# Mutating an antibody against phosphoribosyl-AMP cyclohydrolase

The target is phosphoribosyl-AMP cyclohydrolase, a histidine biosynthesis enzyme, from Verminephrobacter eiseniae.

Target sequence: MDWLDDVKWDAQGLVPVIAQEQGTGDVLMLAWMNREALRQTAALGRAVYFSRSRGKLWFKGEDSGHAQTVHEIRLDCDRDVLLLRVTQQGHQPGIACHTGRHSCFFSRLGDGAWQAVDAVLKDPRAIYG

Starting antibody Fv: VH: QVQLQESGPGLVKPSETLSLTCTVSGFSDEFNFDHWVRQAPGKGLEWLGVIDQSGSTDYNTPFTSRLTISVDTSKNQFSLKLSSVTAADTAVYYCARSSFPPIEHWGQGTLVTVSS VL: EIVLTQSPDFQSVTPKEKVTITCRASQSVGRFLHWYQQKPDQSPKLLIKHASELMSGIPSRFSGSGSGTDFTLTINSLEAEDAATYYCQQQGSYPLTFGQGTKLEIK

Backbone model:
């Protein structure tokens, strides 16, 4: 209760969460947690997010096997963003993005457009069916 | 350095409440999850439930109506109460602790016998 | 509930032999699978976390592998002190569950 109350939840009861790869420091993805998602992330040592589109908890990788082991949870100075230090399961190198890429941040601004600059490491149909 | 010690009665009559306390020493300021696990004689390990420092709990499904886990952070203790016991509740009861991933620190266990 | 099924239930083994114990989960647990050793009249001792990470102080003859639903604990050269019951345990979701155990005895 007390430590969960220290988070500055937004008007929808959510907090944005950055997943960062342990060791490399690579930013893998941004997602959201509600109070229960954060509680279970800490309790299980695995990333549990809140899916805004489905309105429910999302145990990252529960269907694909591309789960995230959590080594550390940090709260930013304004208490309104979380950072997870994670190991991305399922593939080497880790695939955190539903597109089959290492990171969801694969589009780079250049020449007036967003350009995909990171490789698809595995066909997402082979991961997600 | 974290050490856990179970205490409580070793004999409980059927239909009464089994009550145990776990005292934790070697405490750090880390956030922890405290578990109860039991083992009937000659049988395997059975997870009963967990509590965090805020008092939030998760219980194994068969025990949701009979099990209460509570925490007293001022005494570095957490407790188990299991109501309406039968002979099937005879077991060694372990308290255990996890900080992040898995349960790493275990008490020595205490045998509780349910008998008339 | 995630059911963990270990194999074998019991094995009598000769010192210095290789021992393999398997654990199968009823649904994927990723790598959130841990192995415990329990000697007679003792509390469980964590050997391996997250399928393959050997805990500090555990002899290197122990190793673990697997992810998803199929996991293996290997003892590469069994020693007499390894006679114990071994449990897998999942921490992928509540409720936490253990396998039924594998008892190793020395011939």
């Amino acid at each position: 209760m007390d430590w969960l109350d220290d988070v500055k939840w937004d008007a929808q009861g959510l907090v944005p969460v950055i997943a960062q790869e342990q060791g490399t420091g690579d930013v893998l993805m941004l997602a959201w947690m509600n109070r229960e998602a954060l509680r279970q992330t800490a309790a299980l040592g695995r990333a549990v997010y809140f899916s805004r589109s489905r309105g429910k908890l999302w145990f990252k990788g529960e269907d694909s096997g591309h789960a995230q082991t959590v080594h550390e949870i940090r709260l930013d100075c304004d208490r309104d963003v979380l950072l997870l230090r994670v190991t991305q399961q399922g593939h080497q190198p880790g695939i955190a993005c539903h597109t089959g890429r290492h990171s969801c941040f694969f589009s780079r601004l250049g020449d007036g457009a967003w350009q995909a600059v990171d490789a698809v490491l595995k066909d997402p149909r082979a991961i997600y069916g | 350095q974290v050490q856990l010690q179970e205490s409580g009665p070793g004999l409980v009559k059927p239909s009464e409440t089994l009550s145990l306390t776990c005292t934790v020493s070697g405490f750090s300021d880390e956030f922890n999850f405290d578990h109860w696990v039991r083992q009937a004689p000659g049988k395997g390990l059975e997870w009963l439930g967990v509590i965090d420092q805020s008092g939030s709990t998760d219980y194994n499904t068969p025990f949701t109506s009979r099990l209460t886990i509570s925490v007293d952070t001022s005494k570095n203790q957490f407790s188990l109460k299991l109501s309406s016991v039968t002979a099937a509740d005879t077991a060694v009861y372990y308290c255990a602790r996890s900080s992040f991933p898995p349960i790493e620190h275990w008490g020595q266990g205490t045998l509780v016998t349910v008998s008339s | 509930e995630i059911v963990l099924t270990q194999s074998p239930d019991f094995q009598s083994v000769t010192p210095k032999e290789k021992v393999t114990i398997t654990c199968r989960a009823s649904q994927s647990v990723g790598r959130f699978l841990h192995w415990y050793q329990q000697k007679p009249d003792q509390s469980p001792k964590l050997l391996i976390k997250h399928a393959s990470e050997l805990m500090s102080g555990i002899p290197s003859r122990f190793s673990g592998s697997g992810s998803g639903t199929d996991f293996t604990l290997t003892i590469n050269s069994l020693e007499a002190e390894d006679a114990a019951t071994y449990y897998c345990q999942q921490q992928g979701s509540y409720p936490l569950t253990f396998g039924q155990g594998t008892k190793l005895e020395i011939k």

The site spans the R39–L44 helix, the Q68–I73 strand, nearby loops and the N-terminal region around W3. Antibody residues carry H: (heavy) or L: (light), and target residues have no prefix. Numbering is sequential along each chain. All structures and binding effects here are predicted by computation, not measured.

## Variant 1: H:F31L+H:F100L+L:Y94F

Problem: H:F31 (CDR-H1) rests on W3, H:F100 (CDR-H3) on V70, H71 and I73, and L:Y94 (CDR-L3) on A43 and L44. Are these mutations likely to harm binding?

Solution: No, they are predicted to help, and this becomes the parent sequence. H:L31 and L:F94 keep the same partners, while H:L100 meets A42 and H71. Trimmer nonpolar groups may fit better, though no single mutation can be credited.

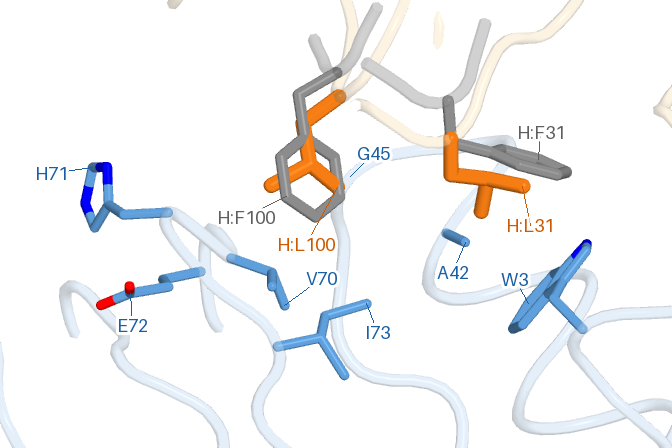
H:F100L+H:F31L near W3, A42 and H71, with old side chains gray, new ones orange and target residues blue. Only one of the repeated predictions is pictured each time, with dashes for its possible hydrogen bonds; some don't hold up in repeat predictions, and the text doesn't count them.

## Variant 2: H:L31R+H:Q53V+L:S93N

Problem: H:L31 contacts W3, H:Q53 (CDR-H2) grazes M1, and L:S93 (CDR-L3) grazes L44. True or false: these mutations would boost affinity.

Solution: False; predicted affinity falls, so they are dropped. H:R31 adds a salt bridge to D6 and H:V53 reaches W3, but H:L100 loses A42 and H71, which may outweigh those gains.

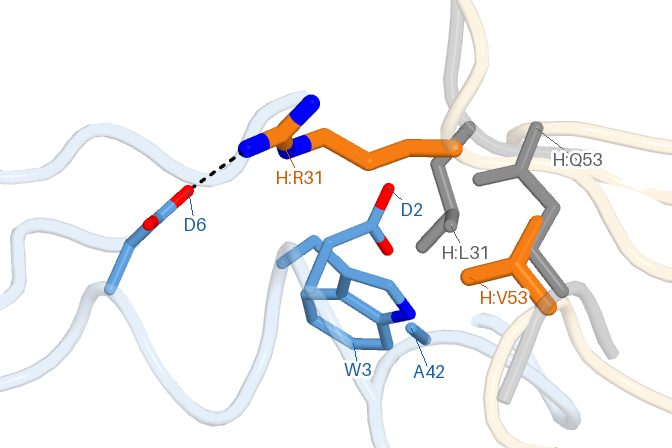
H:L31R+H:Q53V near D2, W3 and D6.

## Variant 3: L:Q91T

Problem: L:Q91 (CDR-L3) hydrogen-bonds to the A43 backbone and leans on L44. Is threonine a downgrade from the parent sequence?

Solution: No, it is modelled as a lateral move, and glutamine stays. The shorter threonine loses the bond and only brushes L44. New contacts between H:S54 and M1 may compensate.

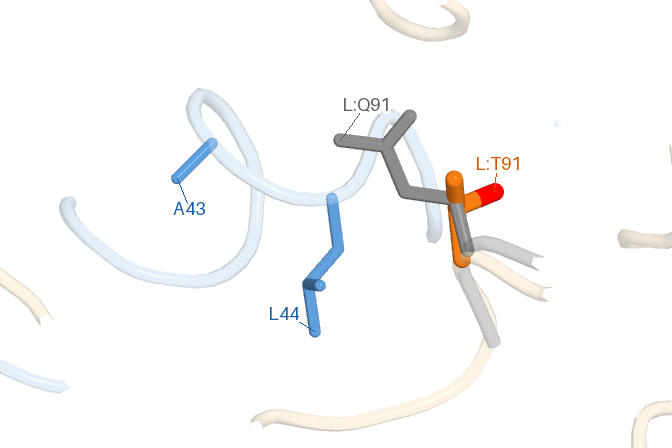
L:Q91T beside A43 and L44.

## Variant 4: L:F32A

Problem: L:F32 (CDR-L1) nestles against R46, A67, T69 and Q89. Is alanine's effect on affinity positive, negative or null?

Solution: Strongly negative, as computed, so phenylalanine stays. Alanine makes no lasting target contact, probably because a methyl group cannot span the surface the ring covers.

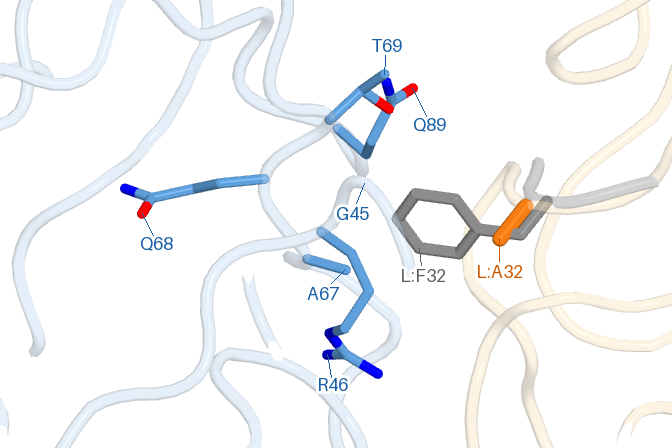
L:F32A among R46, A67, T69 and Q89.

## Variant 5: H:P101G

Problem: H:P101 (CDR-H3) lies against A43, L44 and G45. Is glycine likely to harm binding?

Solution: No, a benefit is predicted, and it joins the parent sequence. Glycine has no stable contact itself, but H:L100 gains E72 and I73, and L:Q91 hydrogen-bonds to the L44 backbone. Removing the rigid proline may let its neighbours settle closer.

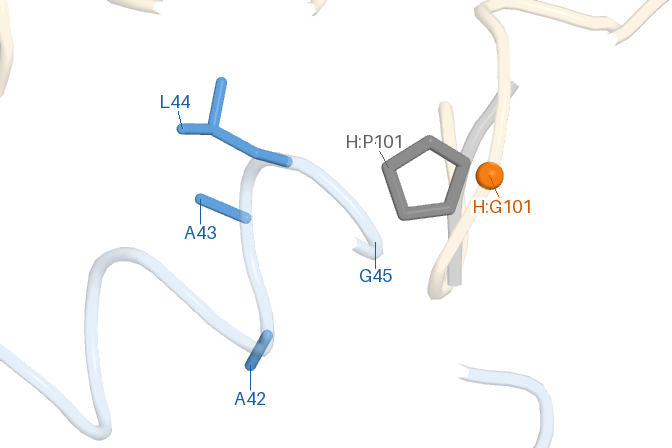
H:P101G beside A43, L44 and G45.

## Variant 6: H:S54G+L:G92S+L:S93Q

Problem: H:S54 (CDR-H2) contacts D2, the L:G92 backbone (CDR-L3) hydrogen-bonds to R46, and L:S93 skims L44 and F59. True or false: these mutations would boost affinity.

Solution: False; predicted affinity stays level, and the parent sequence stands. L:S92 adds a second bond to R46, while H:G54 and L:Q93 make only glancing contact. L:Q91 loses its L44 bond, possibly cancelling the gain.

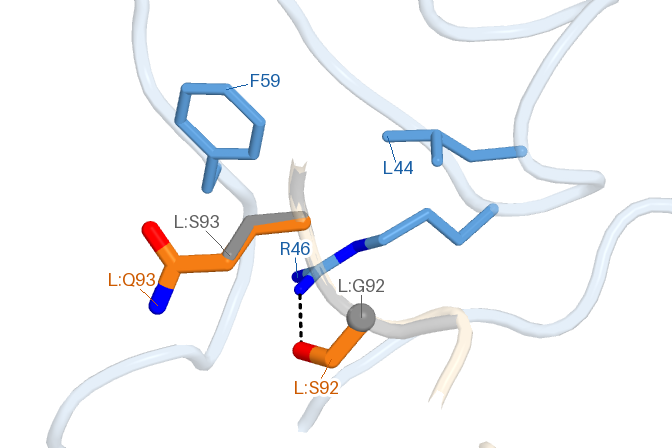
L:G92S+L:S93Q near L44, R46 and F59.

## Variant 7: H:F33A+L:S93L+L:F94L

Problem: H:F33 (CDR-H1) covers A42 and A43, L:S93 skims L44 and F59, and L:F94 meets Q40, A43 and L44. Should this variant count as a downgrade?

Solution: No, it is a predicted lateral move and is not kept. H:A33 loses contact and L:L94 gives up A43, but L:L93 reaches F59 and H:L31 shifts from W3 to A42. Nonpolar contact seems to be redistributed.

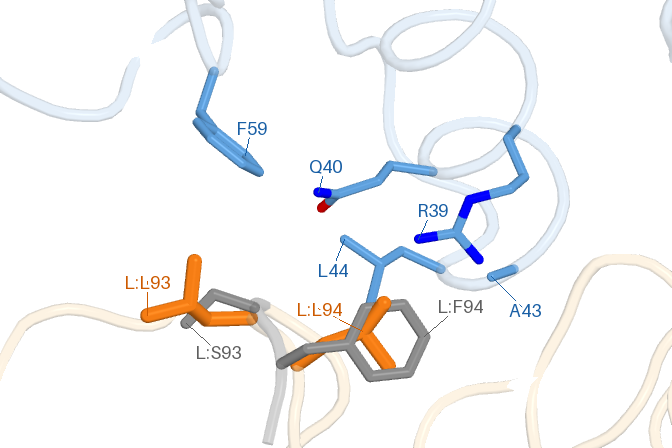
L:F94L+L:S93L near Q40, A43, L44 and F59.

## Variant 8: H:S54G+L:G30N+L:G92S

Problem: H:S54 contacts D2, L:G30 (CDR-L1) grazes Q89, and the L:G92 backbone bonds to R46. Is the effect on affinity positive, negative or null?

Solution: Slightly positive in the prediction, and all three enter the parent sequence. L:N30 hydrogen-bonds to the G61 backbone and rests on A67, while the other two behave much as in variant 6. That comparison hints that asparagine helps, although position L:93 also differs.

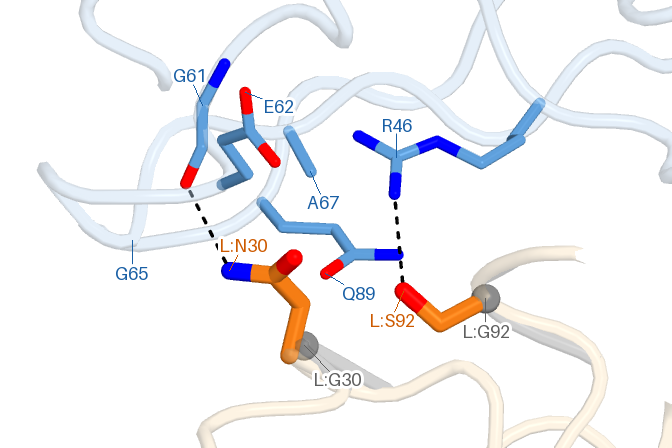
L:G30N+L:G92S near R46, G61 and A67.

## Variant 9: H:L100K+L:N30Y+L:R31H

Problem: H:L100 lies along A42 and V70–I73, L:N30 engages G61 and A67, and L:R31 (CDR-L1) holds Q89. Are these mutations likely to be harmful?

Solution: Yes, weaker binding is predicted, so they are dropped. L:Y30 and L:H31 add contacts, but H:K100 only skims its patch and L:H50 loses T69. A charge where leucine lay against the strand is a plausible cause, though it is not tested alone.

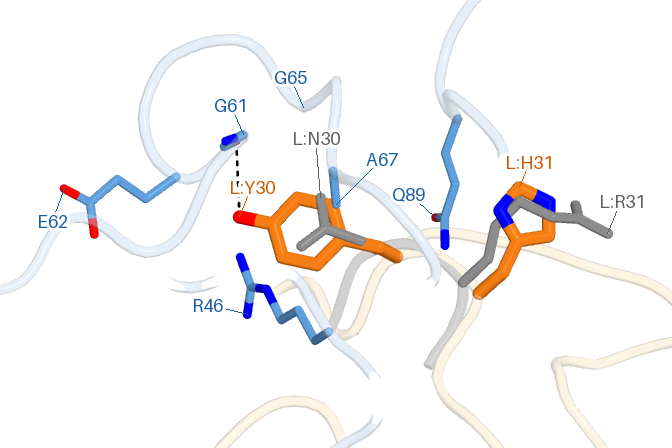
L:N30Y+L:R31H near R46, G61, A67 and Q89.

## Variant 10: L:S92M

Problem: L:S92 bonds to R46 through both backbone and side chain. True or false: methionine would boost affinity.

Solution: False; computed affinity goes down, and serine stays. Methionine lies against R46 and E62 but loses both bonds. The L:N30–G61 and L:R31–Q89 bonds also vanish, suggesting that its bulk displaces CDR-L1.

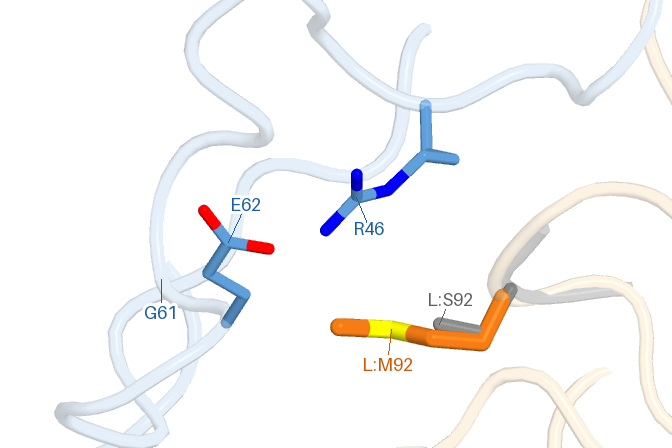
L:S92M beside R46, G61 and E62.

## Variant 11: H:F33L

Problem: H:F33 covers A42 and A43 on the helix. Is leucine a downgrade?

Solution: No, the prediction is essentially level, and the parent sequence stands. Leucine keeps A43 while H:L31 picks up A42, perhaps making up for the missing ring.

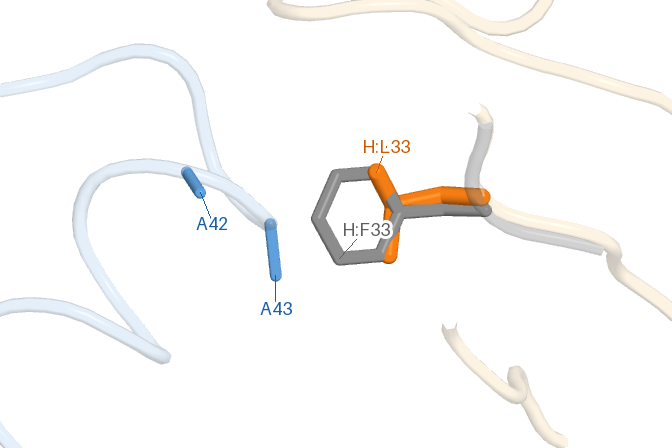
H:F33L beside A42 and A43.

## Variant 12: L:S93Q

Problem: L:S93 lightly brushes L44 and F59. Is glutamine's effect on affinity positive, negative or null?

Solution: About null, as modelled, so serine stays. Glutamine brushes the same pair, consistent with a position on the interface rim.

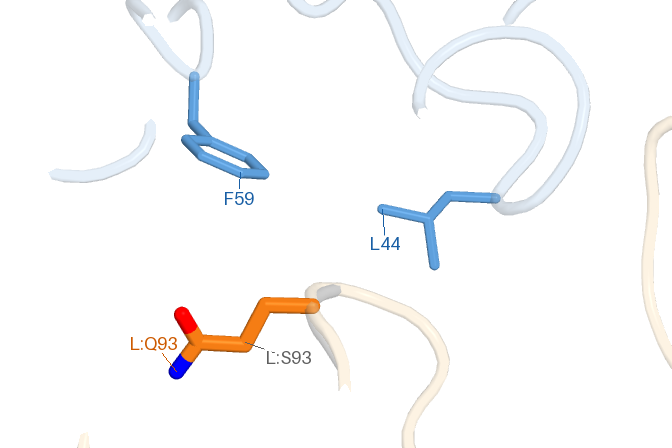
L:S93Q beside L44 and F59.

## Variant 13: H:S99H+L:N30G+L:S93Q

Problem: H:S99 (CDR-H3) has no regular target partner, L:N30 engages G61 and A67, and L:S93 skims L44 and F59. Are these mutations likely to harm binding?

Solution: No, they are predicted to be neutral and are not kept. L:G30 loses both partners, while H:H99 grazes A42 and H:L100 gains G45. Either these gains compensate or asparagine contributes little.

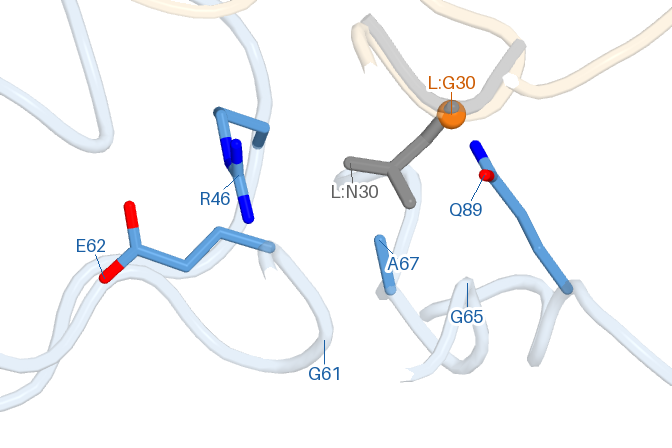
L:N30G near G61, A67 and Q89.

## Variant 14: H:S56N+H:P102L+L:Q91N

Problem: H:S56 (CDR-H2) grazes R39, H:P102 (CDR-H3) has no lasting target contact, and L:Q91 engages A43 and L44. True or false: these mutations would boost affinity.

Solution: False; expected affinity stays level, and the parent sequence stands. H:N56 bonds to D2 and L:N91 to the L44 backbone, while H:L102 remains unengaged. H:L100 loses A42, E72 and I73, possibly offsetting the new hydrogen bonds.

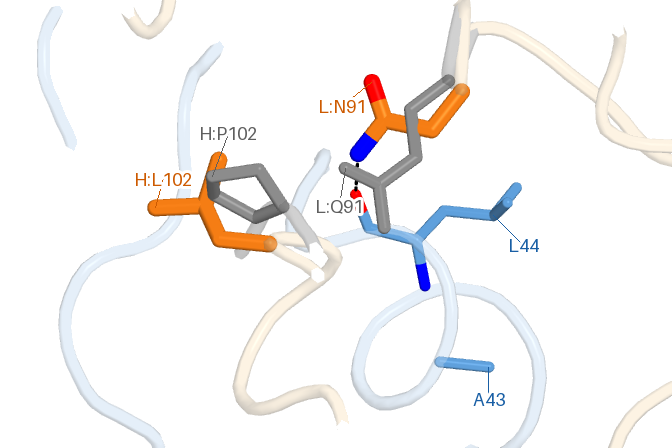
L:Q91N+H:P102L with A43 and L44.

## What the target wants

Variant 8 is the overall best, carrying H:F31L+H:S54G+H:F100L+H:P101G+L:G30N+L:G92S+L:Y94F. It is predicted to bind far better than the start, with a confidently modelled interface.

Final sequence: VH: QVQLQESGPGLVKPSETLSLTCTVSGFSDELNFDHWVRQAPGKGLEWLGVIDQGGSTDYNTPFTSRLTISVDTSKNQFSLKLSSVTAADTAVYYCARSSLGPIEHWGQGTLVTVSS VL: EIVLTQSPDFQSVTPKEKVTITCRASQSVNRFLHWYQQKPDQSPKLLIKHASELMSGIPSRFSGSGSGTDFTLTINSLEAEDAATYYCQQQSSFPLTFGQGTKLEIK

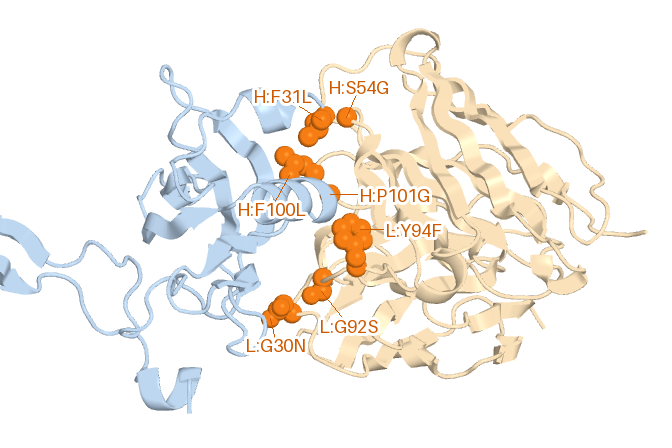
The final complex, with the target pale blue, the binder pale orange and side chains that differ from the start as orange spheres.

The predictions most clearly favor keeping the aromatic ring at L:32, against R46, A67, T69 and Q89, and using glycine instead of proline at H:101. Less directly, they favor leucine at H:100 along the V70–I73 strand and nonpolar side chains at H:31 and L:94. Position L:92 suits a small residue whose backbone bonds to R46, and asparagine at L:30 may add a little. H:33, L:91 and L:93 tolerate some change.

The models argue against alanine at L:32, methionine's bulk at L:92 and, more tentatively, positive charge at H:31 or H:100. Extra polar contacts appear to bring no predicted gain when H:L100 loses its packing.